Q: A helical methionine of the target, a head-closure protein from an unclassified Caudoviricetes phage, sits among side chains from both chains of an antibody Fv. What surrounds it?

Target: MGNLYTSSFTVWPAGVTDPNYGDIIYNAPTVFKGLFRQGGNLKLTDPKGQEFLPTSTFWSNLEVIAGELFTPNNGDLILRGDHRSADNPASLGAQQIRGQTIEDNSMFGEPVDYIFGTK

Starting Fv: VH: EVQLVESGGGLVQPGGSLRLSCAASGFTVSDYYMHWVRQAPGKGLEWVASINPYRGGTSYADSVKGRFTISADTSKNTAYLQMNSLRAEDTAVYYCARTAGPVGNIYEYGYAFAYWGQGTLVTVSS VL: DIQMTQSPSSLSASVGDRVTITCRASQSIDSFLAWYQQKPGKAPKLLIYSASTLQSGVPSRFSGSRSGTDFTLTISSLQPEDFATYYCQQKLGLSSNLTFGQGTKVEIK

Predicted complex (target, then binder):
């Protein structure tokens, strides 16, 4: 029945920390085809090993709509929708990815889901 | 509390159709894999179909491919099994089942069926 | 497809006995195996998932183990409520269907 990912989200990869101000400098974004969910029962684990329930999750097989392919990681900024031209993603409500996992869809003959969660 | 209630079973002639329903409560259907398992009288358990209701992916046993369709309606919190071209060997109690863990936690829980409905009997006889 | 061979098909045992039921997979399934109990006229009840993890609310006399492609359900001291039929269940990978074993009926001696 075709593509199960019917929406998009934008990810800005974390770059270097600004030596003068301590802020993370984010690199050019990539827009991925995927799905967005709020709430649910999916638990993720943050980099300190602590379990949490994400307020939002973003699901994708990493098909790129715009930008360069990369694998999003904890600390990257993420936001629902296509924001490839945004100047200030944090002011738009972009949140850091705080946990991630992979779901095997082989039972259904489908690609792996990459799942990213925000607090 | 999690509950699954099947309905729609009955007597049907060979070649006929039935639609089974699995009404869910205590959880949101789109968060969990849903399954149908059948058991012919005096026989063991046979997996029939599964759905990932979040992505919409489906999987079927070879014995039912092309004849049965699993689906879910999140607005009604209900899973369905549409059974077409029914045969005598489809006679069974049909259970719906839900996995132990949600979609996204498959590596922790697998496809273990933690919750089952009471079953609904389908009899295919002329 | 992965074949599951469950043995024995039936057994007779007394209250207090140690009971062992085995499922063998035709190829590796890692630990993706579950055990169920079913009483007549009732839906199956999950006992163990991921080969050895006890489901919530299941008595500790039930345990599961794995050795390669051999999986074992053990009841350390059989109780009257344990007389039932037991099934294993596997699911692994893109190329395999979800499969139940044939069942093992545990009867009172």
């Amino acid at each position: 029945m075709g593509n199960l990912y019917t929406s998009s989200f934008t990810v800005w990869p974390a770059g270097v920390t600004d030596p003068n101000y301590g802020d993370i400098i984010y690199n050019a974004p990539t827009v991925f085809k995927g799905l967005f969910r709020q709430g649910g029962n999916l638990k993720l684990t943050d980099p300190k090993g602590q379990e949490f329930l994400p307020t939002s999750t973003f699901w994708s097989n990493l098909e790129v709509i715009a930008g360069e392919l990369f694998t999003p990681n904890n600390g990257d900024l993420i936001l629902r929708g296509d924001h490839r031209s945004a100047d200030n993603p944090a002011s738009l409500g972009a949140q850091q990815i705080r946990g991630q996992t992979i779901e095997d869809n082989s039972m259904f003959g489908e690609p792996v889901d990459y799942i990213f969660g925000t607090k | 509390e999690v509950q699954l209630v099947e309905s729609g079973g009955g007597l049907v002639q060979p070649g006929g159709s039935l639609r089974l329903s699995c009404a869910a409560s205590g959880f949101t259907v789109s968060d969990y894999y849903m399954h149908w398992v059948r058991q012919a009288p005096g026989k063991g358990l046979e997996w029939v179909a599964s759905i990932n209701p979040y992505r919409g992916g489906t999987s079927y046993a070879d014995s039912v491919k092309g004849r049965f369709t699993i689906s879910a309606d999140t607005s009604k919190n209900t899973a369905y099994l549409q059974m077409n071209s029914l045969r005598a060997e489809d006679t069974a109690v049909y259970y719906c089942a839900r996995t132990a863990g949600p979609v996204g936690n498959i590596y922790e829980y697998g496809y273990a069926f933690a919750y089952w409905g009471q079953g609904t009997l389908v009899t295919v006889s002329s | 497809d992965i074949q599951m061979t469950q043995s024995p098909s039936s057994l007779s045992a007394s209250v207090g006995d140690r009971v062992t039921i085995t499922c063998r997979a035709s190829q590796s399934i890692d630990s993706f195996l579950a055990w169920y109990q079913q009483k007549p006229g009732k839906a199956p009840k999950l006992l163990i998932y991921s080969a050895s993890t006890l489901q919530s609310g299941v008595p500790s006399r039930f345990s599961g183990s794995r050795s390669g492609t051999d999986f074992t359900l053990t009841i350390s001291s059989l109780q009257p409520e344990d007389f039932a039929t037991y099934y294993c269940q596997q699911k692994l990978g893109l190329s395999s269907n979800l499969t139940f074993g044939q069942g093992t009926k545990v009867e009172i001696k």

A: That is M107, beside F108. Nearby strands present L35, R37, W59 and E103. Antibody residues carry H: or L: and are numbered sequentially along each chain; unprefixed residues are the target's. All structures and binding changes here come from a computer model, not from measurement. Each variant is compared with its parent, the best design so far.

Q: What does H:I106Y do?

A: This CDR-H3 isoleucine packs against E103 and hydrogen-bonds to it through its backbone. The variant underperforms badly in silico, with no reliable pose. The ring may be too bulky here.

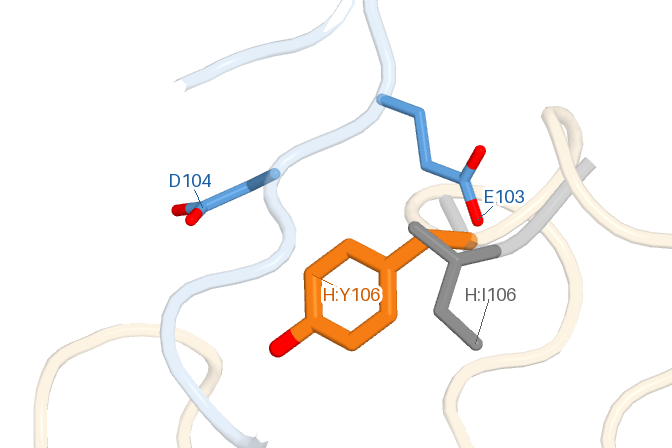
H:I106Y near E103 and D104, with the old side chain gray, the new one orange and target residues blue. Dashes in these pictures mark polar contacts in a single prediction; the discussion ignores those that don't recur across predictions.

Q: And H:V103I?

A: The valine rests on W59. Predicted binding is essentially unchanged, so the parent stays. Isoleucine keeps that contact, apparently gaining nothing from its extra carbon.

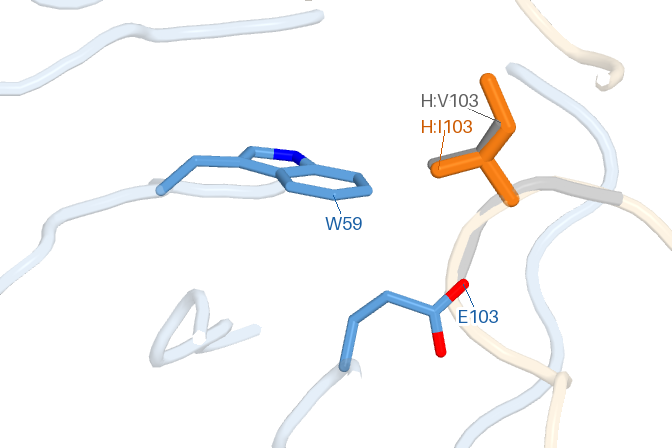
H:V103I beside W59 and E103.

Q: What about H:G104D?

A: The glycine backbone hydrogen-bonds to E103. With aspartate, a much weaker binder is expected. The model cannot place it confidently, perhaps because a side chain crowds the loop and brings negative charge near E103.

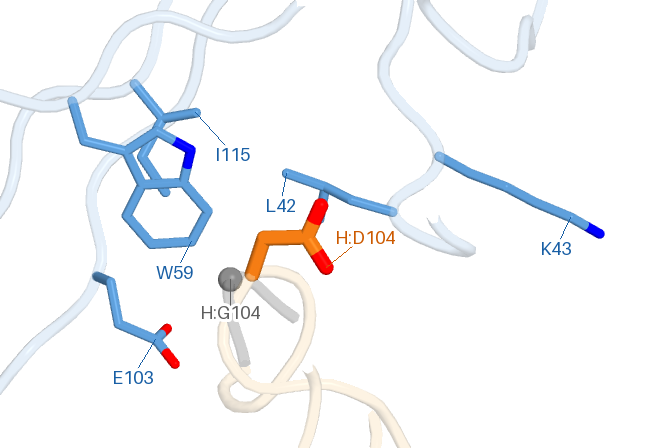
H:G104D overlaid on the parent's pose, near L42, W59 and E103.

Q: How does H:N105F fare?

A: The asparagine only grazes L42, K43 and E103. The variant is far less likely to bind, by the model. No dependable pose emerges, so light contact need not mean room for a ring.

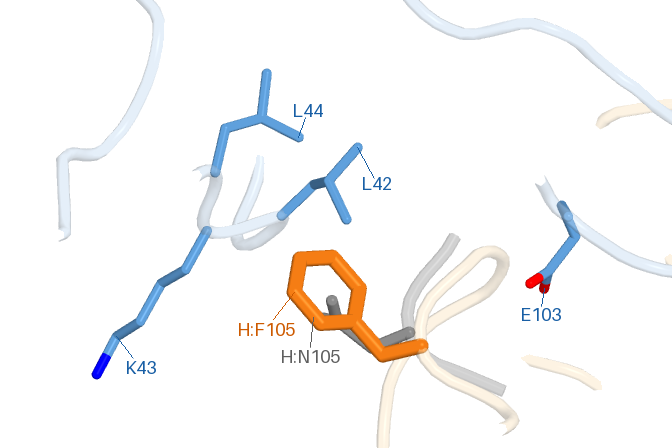
H:N105F overlaid on the parent's pose, near L42, K43 and E103.

Q: What happens with H:G56R/H:S59I in CDR-H2?

A: H:G56 has no steady contact, while H:S59 packs against M107 and F108 and hydrogen-bonds to the M107 backbone. The pair is predicted to weaken binding sharply, leaving the pose uncertain. Isoleucine lacks serine's hydroxyl, though either substitution could be responsible.

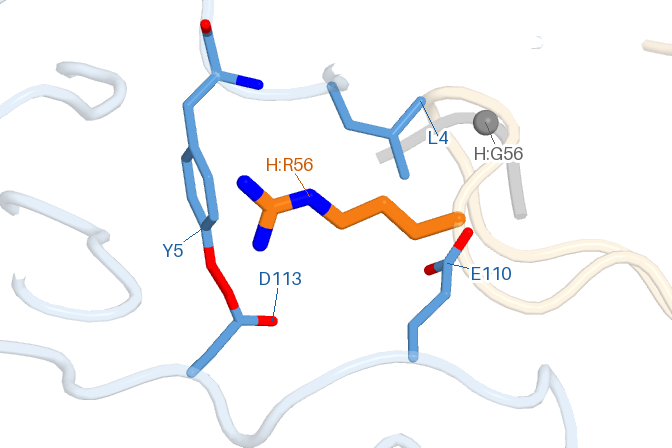
H:G56R overlaid on the parent's pose, near Y5, E110 and D113.

Q: And H:S30T/H:Y32G in CDR-H1?

A: H:S30 hydrogen-bonds to R37, and H:Y32 brushes N41. This variant falls far behind in silico and has no convincing pose. Losing the ring may loosen the loop, but threonine's part is unknown.

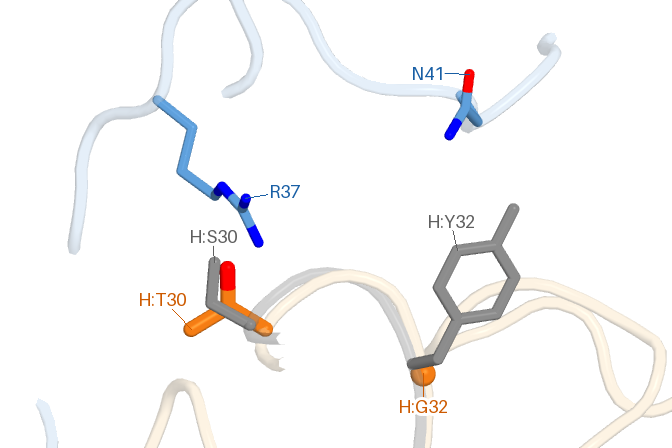
H:S30T/H:Y32G overlaid on the parent's pose, near R37 and N41.

Q: What comes of H:G57S/L:G93V?

A: H:G57 skims F108 and E110; L:G93 skims S106 and M107. A much stronger binder is expected, and it becomes the parent. Serine packs against F108 and hydrogen-bonds to E110, while valine meets D104. H:N105 settles on L42 and L:S96 on M107, although H:R55 loses its hydrogen bond to Y5 and its packing on D113. Both side chains plausibly fill gaps, but the credit cannot be divided.

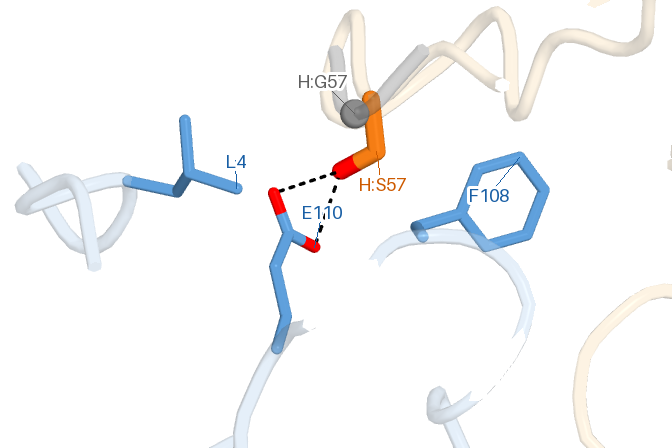
H:G57S beside F108 and E110.

Q: What about H:T58A/H:G104S?

A: H:T58 hardly reaches F108, and H:G104 makes its backbone bond to E103. Binding is predicted to weaken greatly, with no trustworthy pose. Together with the aspartate result, this suggests H:104 needs glycine, though H:T58A may contribute.

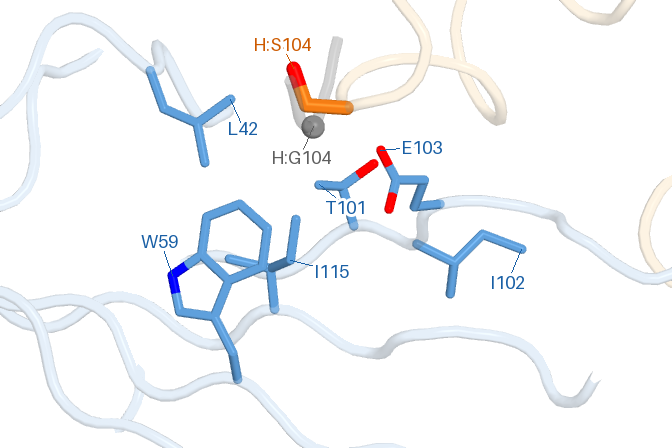
H:G104S near L42, W59 and E103.

Q: And H:N105D?

A: In this parent, the asparagine packs against L42 and hydrogen-bonds to the K43 backbone. The model rates the variant much less likely to bind. Aspartate makes only glancing contact with L42 and E103, and the H:I106 bond to E103 disappears amid other shifts. It lacks the amide's hydrogen-bond donor and may repel E103.

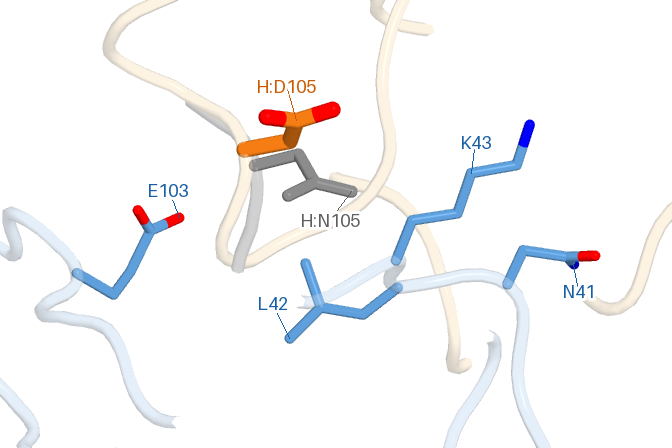
H:N105D near L42, K43 and E103.

Q: What does H:E108Y change?

A: The glutamate lies near the like charge of E51. The variant performs about equally in silico and is not kept. Tyrosine packs against K43 and E51 and hydrogen-bonds to T45; these contacts do not explain the lack of gain.

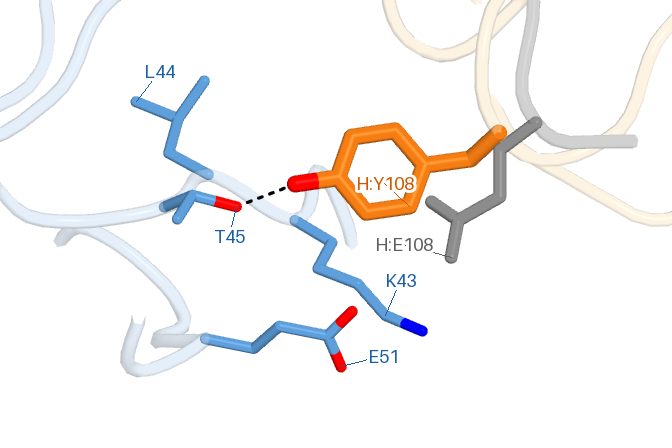
H:E108Y near K43, T45 and E51.

Q: How about H:T58P/H:S59N?

A: H:T58 is marginal to F108, while H:S59 touches both M107 and F108 and bonds to the M107 backbone. Expect a far weaker binder. Its pose is unresolved; proline may distort the strand, or asparagine may not fit serine's space.

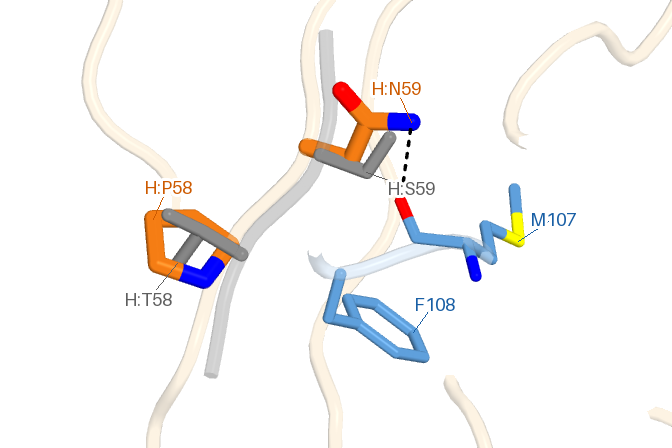
H:T58P/H:S59N beside M107 and F108.

Q: And H:V103P?

A: This removes the valine lying against W59. The variant underperforms heavily in silico and yields no reliable pose. Since isoleucine is tolerated, proline's constrained backbone is the likely problem.

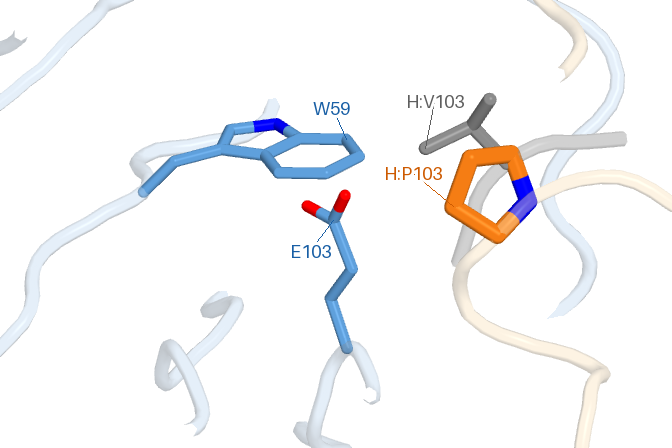
H:V103P beside W59 and E103.

Q: What about H:Y32F/L:S95E?

A: H:Y32 now hydrogen-bonds to N41, and L:S95 lightly touches S106 and M107. The variant is about as likely to bind, by the model, so the parent remains. Phenylalanine packs against N41, and the glutamate's backbone bonds to S106. The tyrosine hydroxyl seems dispensable, unless the effects cancel.

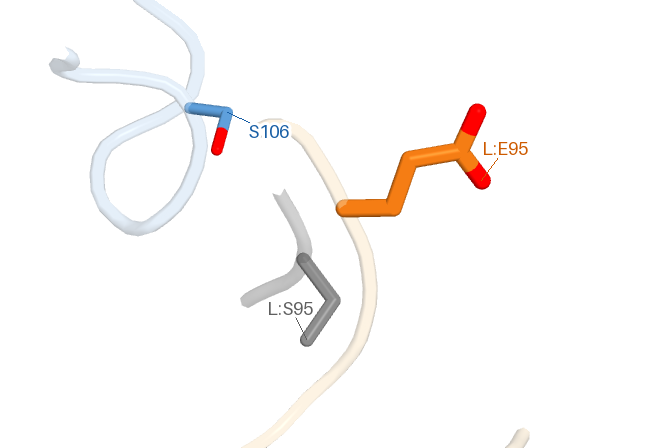
L:S95E beside S106.

Q: How does H:N105T do?

A: It replaces the asparagine that engages L42 and the K43 backbone. The substitution is predicted to weaken binding greatly. Threonine scarcely reaches L42 and E103, and the K43 bond is gone. As it is neutral, charge alone seems unable to explain this position; the amide's shape and bonding probably matter.

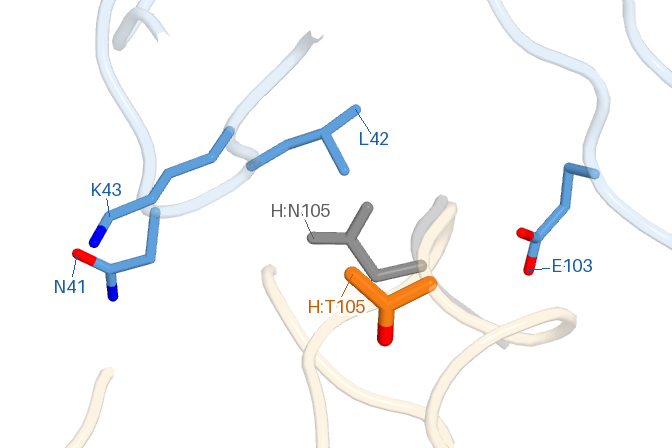
H:N105T near L42, K43 and E103.

Q: And H:Y54W?

A: In the parent, this tyrosine packs against L35 and R37. Tryptophan outperforms it by a wide margin in silico and is carried forward. It keeps both contacts and reaches W59, while H:D31 gains a hydrogen bond to N41. The larger ring probably covers this mostly nonpolar patch better.

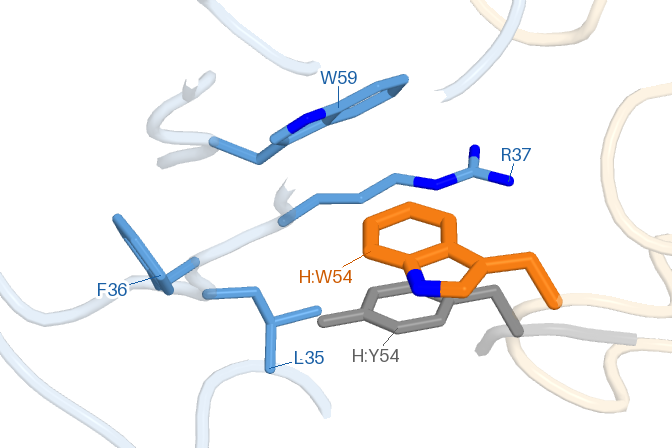
H:Y54W near L35, R37 and W59.

Q: What happens with H:W54Y/L:V93G?

A: The tryptophan spans L35, R37 and W59, and the valine rests on D104. Restoring the starting residues gives a much weaker predicted binder. Tyrosine bonds to the F36 backbone but loses W59, glycine trades D104 for a backbone bond to S106, and H:N105 loses its K43 bond. This fits tryptophan's advantage but leaves valine's share unsettled.

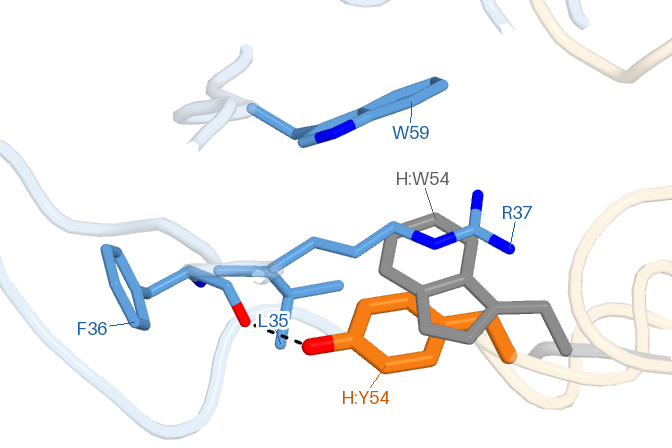
H:W54Y near L35, F36, R37 and W59.

Q: And H:S57F/L:L98R?

A: H:S57 engages F108 and E110, and L:L98 packs against M107. By the model, binding becomes far less likely, and no pose is convincing. Phenylalanine cannot keep the E110 bond, and arginine would put charge against the methionine; either could account for it.

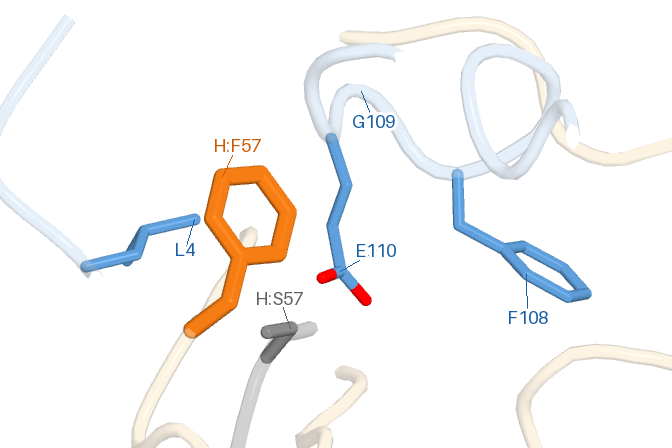
H:S57F beside F108 and E110.

Q: Which design is best overall?

A: The one carrying H:Y54W/H:G57S/L:G93V. It has a confidently modelled interface and is expected to bind much more strongly than the starting Fv.

Final Fv: VH: EVQLVESGGGLVQPGGSLRLSCAASGFTVSDYYMHWVRQAPGKGLEWVASINPWRGSTSYADSVKGRFTISADTSKNTAYLQMNSLRAEDTAVYYCARTAGPVGNIYEYGYAFAYWGQGTLVTVSS VL: DIQMTQSPSSLSASVGDRVTITCRASQSIDSFLAWYQQKPGKAPKLLIYSASTLQSGVPSRFSGSRSGTDFTLTISSLQPEDFATYYCQQKLVLSSNLTFGQGTKVEIK

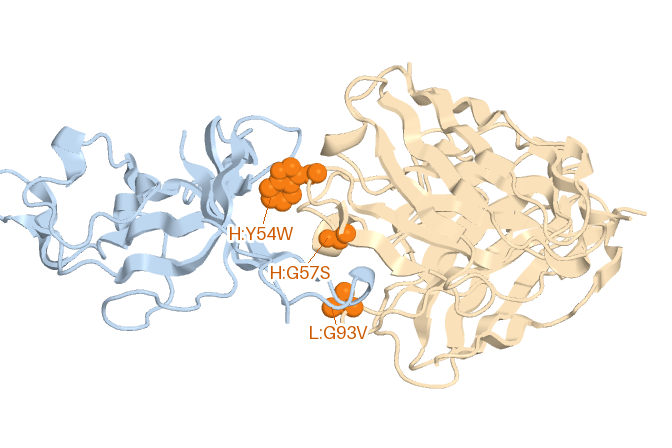
The final complex, with the target pale blue, the binder pale orange and side chains differing from the start as orange spheres.

Q: What does this target want from a binder?

A: The predictions favor a large aromatic, tryptophan at H:54, across L35, R37 and W59. They favor enclosing M107 with H:W47, H:Y111 and L:L98, with small serines at H:50, H:57 and H:59 against F108 and valine at L:93 beside D104, although none of these is varied alone. Salt bridges join H:D31 to R37, H:R55 to E110 and D113, and L:K91 to D104, though their importance is untested.

CDR-H3 looks especially demanding: valine or isoleucine at H:103 for W59, glycine at H:104 and isoleucine at H:106 with backbones bonded to E103, and asparagine at H:105 for L42 and K43. The predictions argue against proline at H:103, acids at H:104 or H:105, and rings at H:105 or H:106. Extra contacts alone, as at H:108, do not ensure stronger predicted binding.